# Substitutions in a nanobody against an MmcQ/YjbR family protein

The target was an MmcQ/YjbR family DNA-binding protein from Pseudomonadota.

Target sequence: MTFDDVRKLTLAWPEVEDGTSYGTSALKVRKKMLARLKEDGDSLVMPGIPADERDMLVASQPKVFYFTDHYKDYPMVLIRLSKTKRATVEPLLRRQWRALASKAAVRAFDHSQKS

Starting nanobody, numbered sequentially: EVQLVESGGGLVQPGGSLRLSCAASGRTSSIGFMAWYRQAPGKGRELVAGIFHDGYTNYADSVKGRFTISRDNAKNTLYLQMNSLRPEDTAVYYCAAVDLATLLYGPSDNDDDQYWGQGTLVTVSS

The two are predicted to dock like this:
């Protein structure tokens, strides 16, 4: 998948904003980072992933998930978008969005999905 | 806390060259992105060139091929080599730095958490 696929997926969710940060594409919720395109043009920078979960993700799919030494002490993971599918990435993005969005927006989204 | 001090500005004729320096001090190990911005009279501040902690660089279209950003990690110093200068390059040039945390999570509740230098004036005039 590409970052444009991530953009199309997440912009359907309430309070998601598209823009650029530091010369790269970024998706934000209430001014906080939902995800950013890494400067390599392919990797997704995904905050909000605890270190133990990151280690499991990397072990399970090392061609998809990784991190660098600069980021080892931060709760985050890097995702090679060209090596993965929506089904792998969407649950992680949805969880981060739920953590960042207003509770009213999350409730409205959940209500619309039940109908 | 990061402190940034620019130097190397001055008066230069069109077609000339200048090299700007930005000395970084304080907690520099957590910096994820450093950049040069400029602000011409009556205009907003614009990104000129940036360099990420992994060495990736970006440039404004107006300076591509003429300006080169680089970093000396041993000296914690950012450089901007400006060649083939034009009168349109006249501006105050600012050094900026962004923490890895801000690259990951976005700015804190207060604002964009870029550290800024005081600026150095570049005047390109015959």

The structures and binding effects described here, however plausible, were computed rather than measured.

## The three binding loops

The first mutant changed nanobody phenylalanine 52 to tryptophan, leucine 103 to phenylalanine and tyrosine 105 to phenylalanine, and ranked lower than the starting design, which remained the reference. Originally, Phe52 in CDR2 lay against target Tyr22 and Glu39, while in CDR3 Leu103 met target Tyr22 and Tyr105 met target Pro47 and Pro75. The mutant could not be placed reliably, so contacts offered no explanation.

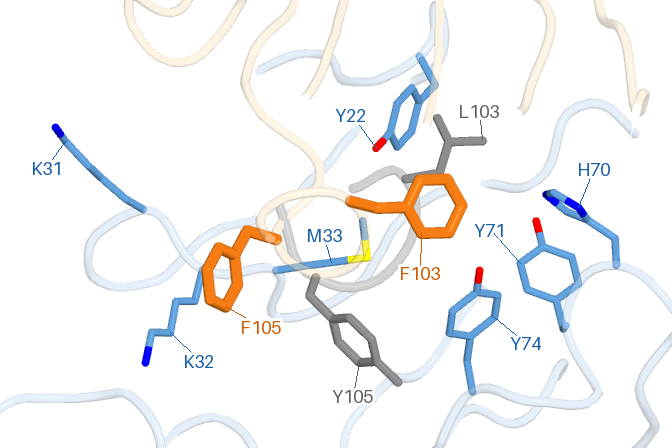
Tyrosine 105 to phenylalanine and leucine 103 to phenylalanine near target Tyr22, Met33 and Tyr74, with old side chains gray, new ones orange and target residues blue. Each close-up shows one of several predicted models, with close polar atoms joined by dashes; a bond that most other predictions lack is treated as absent in the text.

Phenylalanine 33 to arginine, phenylalanine 52 to aspartate and aspartate 99 to glutamate were together predicted to strengthen binding, and this mutant became the reference. In CDR1, Arg33 still rested on target Tyr22, but added a hydrogen bond to its backbone and a salt bridge with target Glu39. Asp52 paired with target Lys38, while position 99 made no lasting contact before or after. The new charge pairs probably outweighed having Arg33 near target Arg36 and Asp52 near target Glu39, though the substitutions were not separated here.

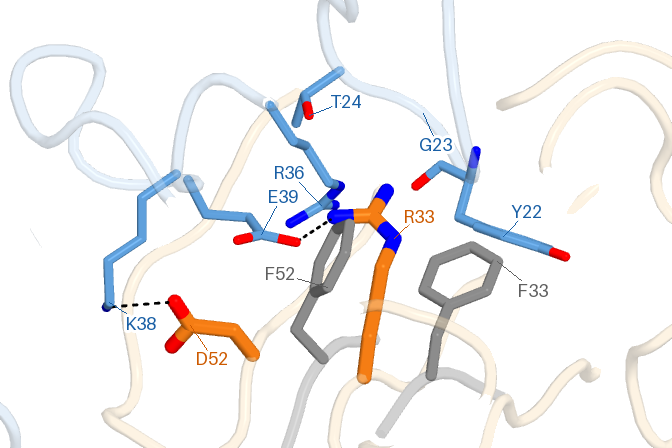
Phenylalanine 33 to arginine and phenylalanine 52 to aspartate near target Tyr22, Arg36, Lys38 and Glu39.

With proline 107 to alanine, predicted affinity was higher, and the substitution was carried forward. Proline had only grazed target Lys31, and alanine only grazed target Lys28 and Lys31. Farther along CDR3, however, Asp111 and Asp113 gained contacts with target Tyr22, suggesting that removing the rigid ring let the loop settle differently.

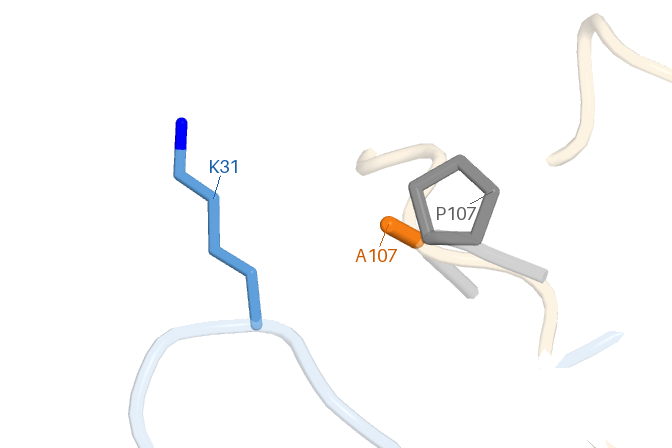
Proline 107 to alanine near target Lys31.

Combining leucine 103 to tryptophan, leucine 104 to isoleucine and aspartate 109 to glutamine left predicted affinity about unchanged, so the reference stayed. Trp103 covered more surface and hydrogen-bonded to target Glu39, and Ile104 traded target Tyr71 for Val45 and Pro47. Gln109 lost the aspartate's salt bridge with target Lys31. Gains and losses may have cancelled.

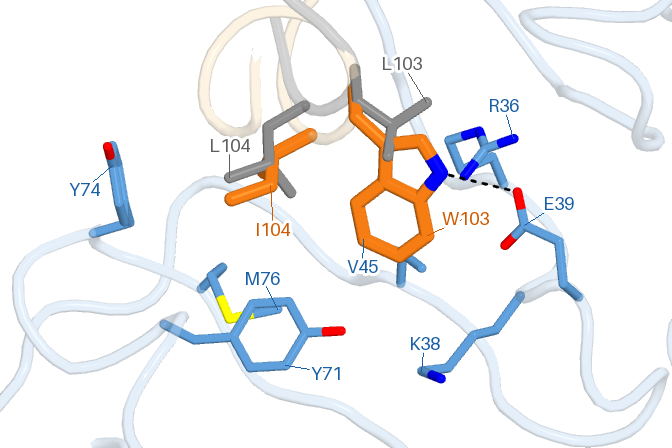
Leucine 103 to tryptophan and leucine 104 to isoleucine near target Glu39, Val45, Tyr71 and Met76.

## CDR1 beside target Tyr22 and Glu39

Arginine 33 to serine scored below the reference. The short, neutral serine only brushed target Glu39, giving up the salt bridge as well as the packing and hydrogen bond with target Tyr22.

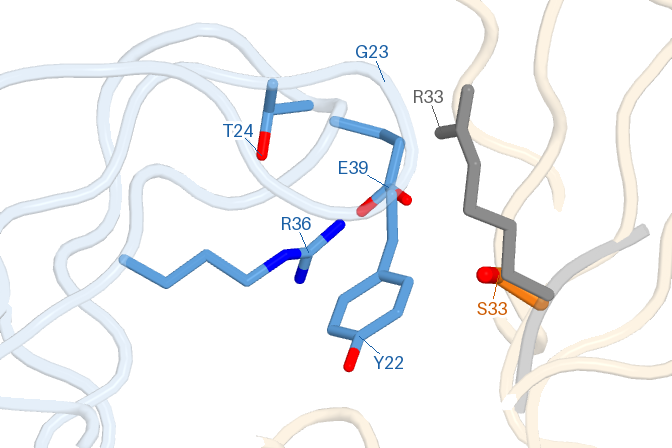
Arginine 33 to serine near target Tyr22, Arg36 and Glu39.

A mutant carrying glycine 32 to lysine, arginine 33 to asparagine and threonine 102 to valine ranked far lower. Lys32 leaned on target His70, and Val102 kept threonine's contact with target Tyr22. Asn33 hydrogen-bonded to target Glu39 but lost the salt bridge and, like nanobody Gln114, no longer met target Tyr22. Losing arginine probably contributed, but its share of the drop was unknown.

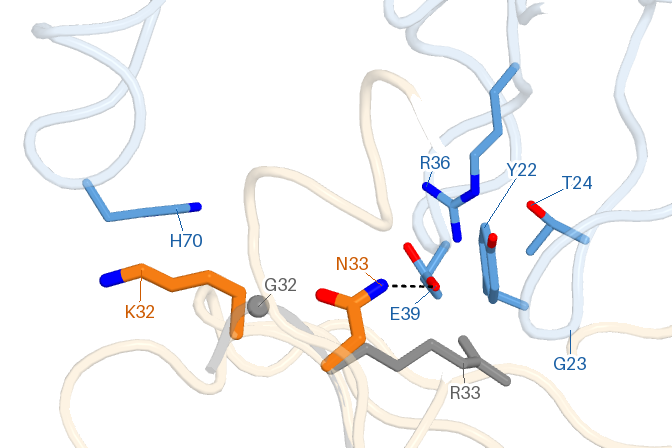
Arginine 33 to asparagine and glycine 32 to lysine near target Tyr22, Glu39 and His70.

Arginine 33 to tyrosine was predicted to weaken binding. Tyrosine preserved the packing against target Tyr22 and Glu39, and even the hydrogen bond to the Tyr22 backbone, but could not form the salt bridge. This pointed to the value of arginine's charge, although some CDR3 contacts also disappeared. Arg33 was retained.

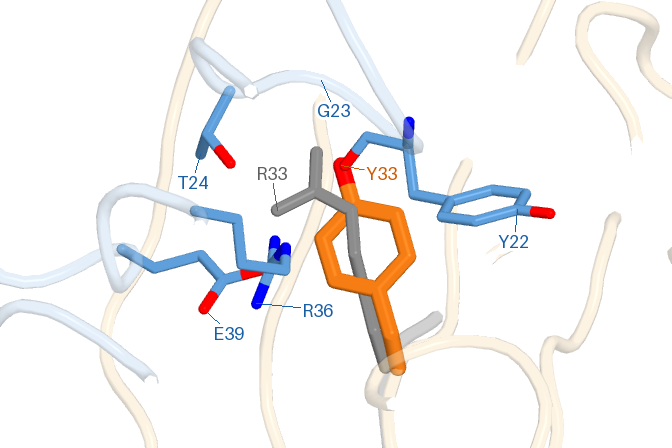
Arginine 33 to tyrosine near target Tyr22, Arg36 and Glu39.

## Central CDR3 and its neighbors

Predicted affinity was lower for the combination of aspartate 52 to asparagine, threonine 102 to tyrosine and leucine 104 to isoleucine. Asn52 hydrogen-bonded to target Glu39 but gave up the salt bridge with target Lys38. Tyr102 stayed against target Tyr22, and Ile104 added target Pro47 to leucine's contacts. The lost charge pair was a plausible cause, though the other substitutions could not be excluded.

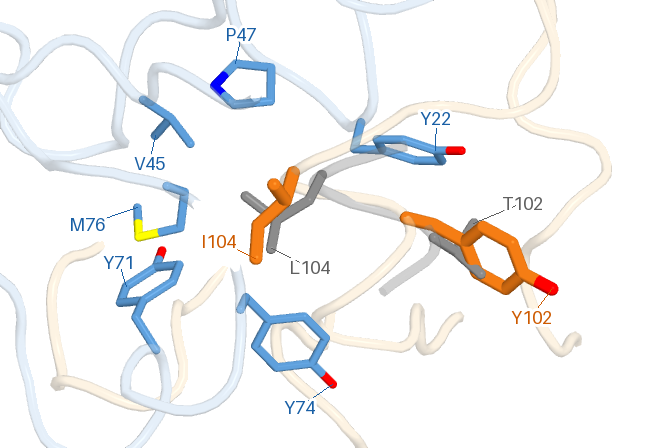
Leucine 104 to isoleucine and threonine 102 to tyrosine near target Tyr22, Pro47, Tyr74 and Met76.

Leucine 103 to lysine scored far below the reference. Lysine gained a salt bridge with target Glu39, but left target Tyr22 and brought a positive charge close to target Arg36. Nanobody Arg33 also stopped packing against Glu39. The new salt bridge apparently could not repay the repulsion and the lost hydrophobic contact.

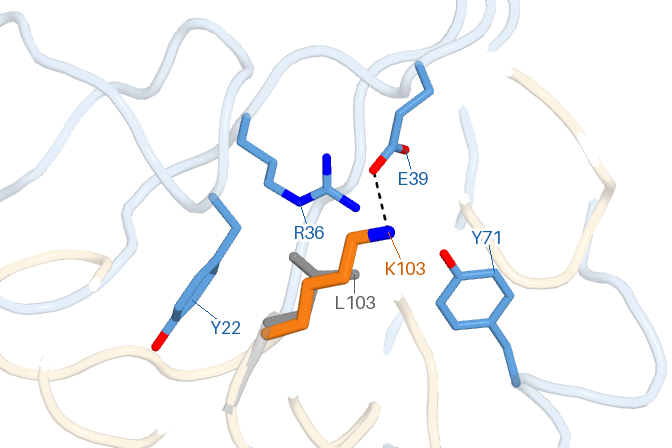
Leucine 103 to lysine near target Tyr22, Arg36 and Glu39.

The tyrosine 105 to proline mutant ranked lower. Proline touched target Met33, Val45 and Pro47, but lost tyrosine's packing and hydrogen bond with target Pro75. The salt bridge from nanobody Asp109 to target Lys31 also vanished, so proline's constrained backbone may have displaced the following stretch of loop.

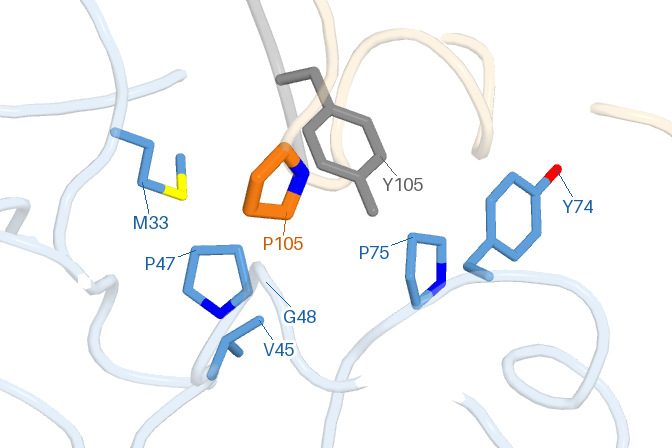
Tyrosine 105 to proline near target Met33, Val45, Pro47 and Pro75.

## The second half of CDR3

Changing glutamine 114 to isoleucine was predicted to weaken binding. Both side chains lay against target Tyr22, so the local contact did not explain the result. The effect may have been indirect, since other CDR3 residues lost contacts with target Lys28, Arg36 and Pro75.

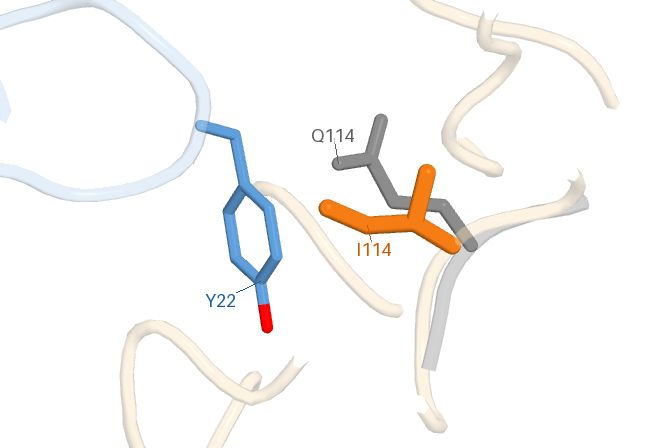
Glutamine 114 to isoleucine near target Tyr22.

Glycine 106 to isoleucine scored far above the reference, and this mutant replaced it. Glycine had only skimmed the target, whereas the backbone of Ile106 hydrogen-bonded to target Tyr22. Beside it, Tyr105 regained a backbone hydrogen bond with target Met33, and Ala107 settled against target Lys28, though a few other loop contacts were lost. Branched isoleucine allows far fewer backbone conformations than glycine, so it may have helped by shaping the loop.

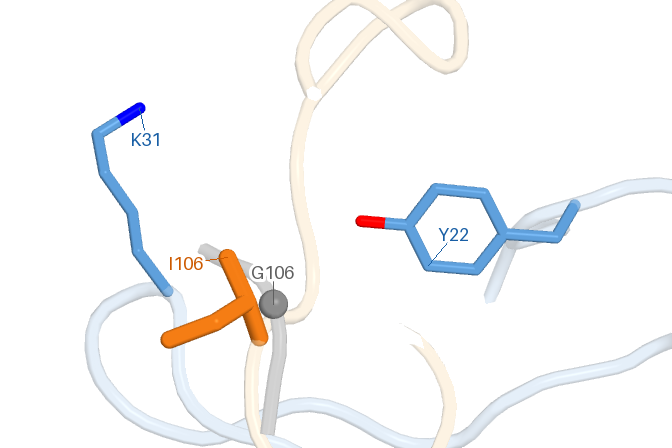
Glycine 106 to isoleucine near target Tyr22 and Lys31.

## The target loops at Gly23 and Pro75

With asparagine 58 to tyrosine in CDR2, predicted affinity was lower than for the new reference. The hydrogen bond from this position moved from the backbone of target Gly23 to that of Tyr22, and the ring lay against target Gly23 and Glu39. Meanwhile, nanobody Arg33 lost its salt bridge and packing with Glu39, suggesting that tyrosine had crowded out a more valuable partner.

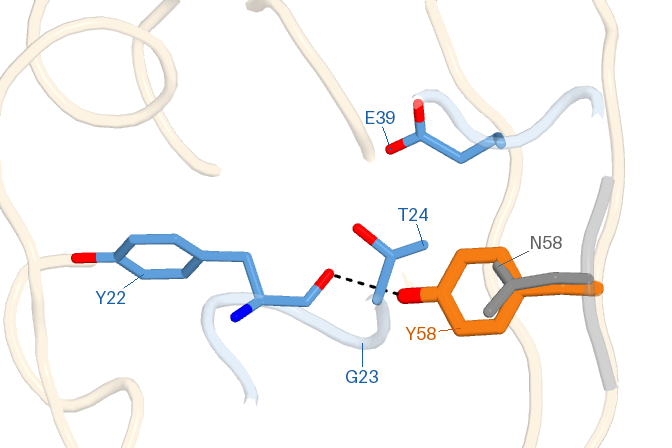
Asparagine 58 to tyrosine near target Tyr22, Gly23 and Glu39.

Tyrosine 105 to tryptophan ranked lower. The larger ring kept the packing with target Pro47 and Pro75 and reached Gly48, but lost the hydrogen bond to the Pro75 backbone. Nanobody Asp54 also parted from target Thr68. Every replacement tried at position 105 lacked tyrosine's hydroxyl, consistent with a role for that group.

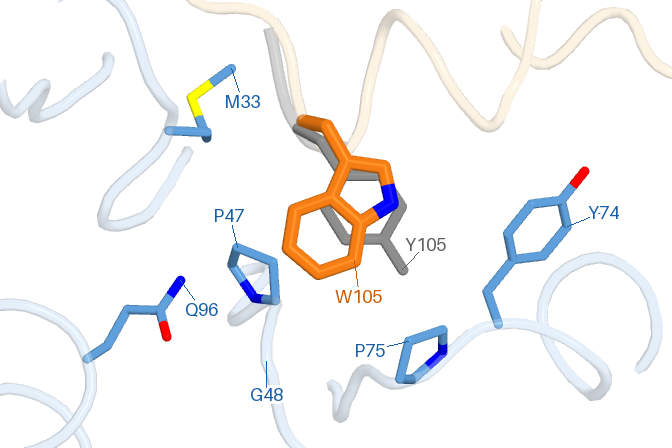
Tyrosine 105 to tryptophan near target Pro47, Gly48 and Pro75.

Aspartate 111 to tryptophan scored about level with the reference and was not kept. Aspartate had touched target Ser21 and Tyr22 and hydrogen-bonded to the Tyr22 backbone, while tryptophan found no stable partner. Nanobody Asp109 now bonded to that backbone, and Ala107 to target Lys28, which may have compensated.

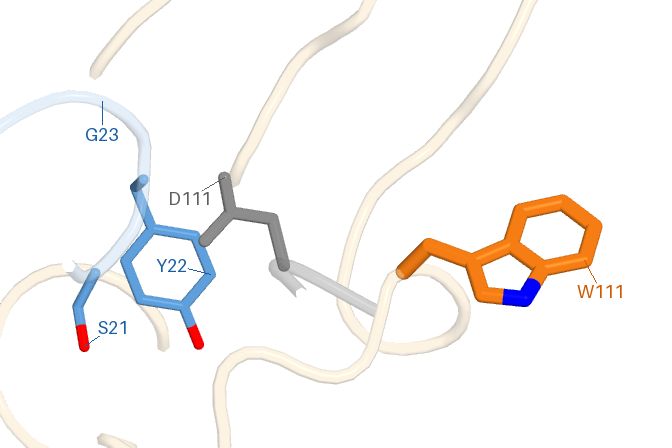
Aspartate 111 to tryptophan near target Ser21, Tyr22 and Gly23.

## The whole interface

The best design carried phenylalanine 33 to arginine, phenylalanine 52 to aspartate, aspartate 99 to glutamate, glycine 106 to isoleucine and proline 107 to alanine. Its predicted affinity was far higher than that of the starting nanobody, and its interface was modelled with confidence.

Final sequence: EVQLVESGGGLVQPGGSLRLSCAASGRTSSIGRMAWYRQAPGKGRELVAGIDHDGYTNYADSVKGRFTISRDNAKNTLYLQMNSLRPEDTAVYYCAAVELATLLYIASDNDDDQYWGQGTLVTVSS

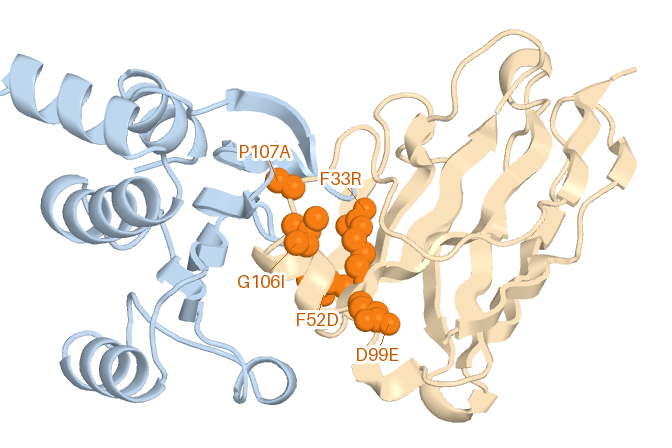
The final complex, with the target pale blue, the nanobody pale orange and side chains that differ from the start as orange spheres.

The predictions favored a binder that surrounded target Tyr22 and matched the nearby charges, with a long, positive Arg33 for target Glu39 and acidic Asp52 and Asp54 for target Lys38. In CDR3, hydrophobic Leu100 and Leu104 covered target Tyr71 and Tyr74, Leu103 met target Tyr22 and Arg36, and Tyr105 offered target Pro75 both a ring and a hydrogen bond. Isoleucine at 106 and alanine at 107 were preferred to glycine and proline, probably for loop shape.

The predictions disfavored the neutral residues tried at nanobody position 33, lysine at 103, proline or tryptophan at 105, isoleucine at 114 and a bulky tyrosine at 58. Added contacts did not raise predicted affinity when they came at the expense of an existing salt bridge.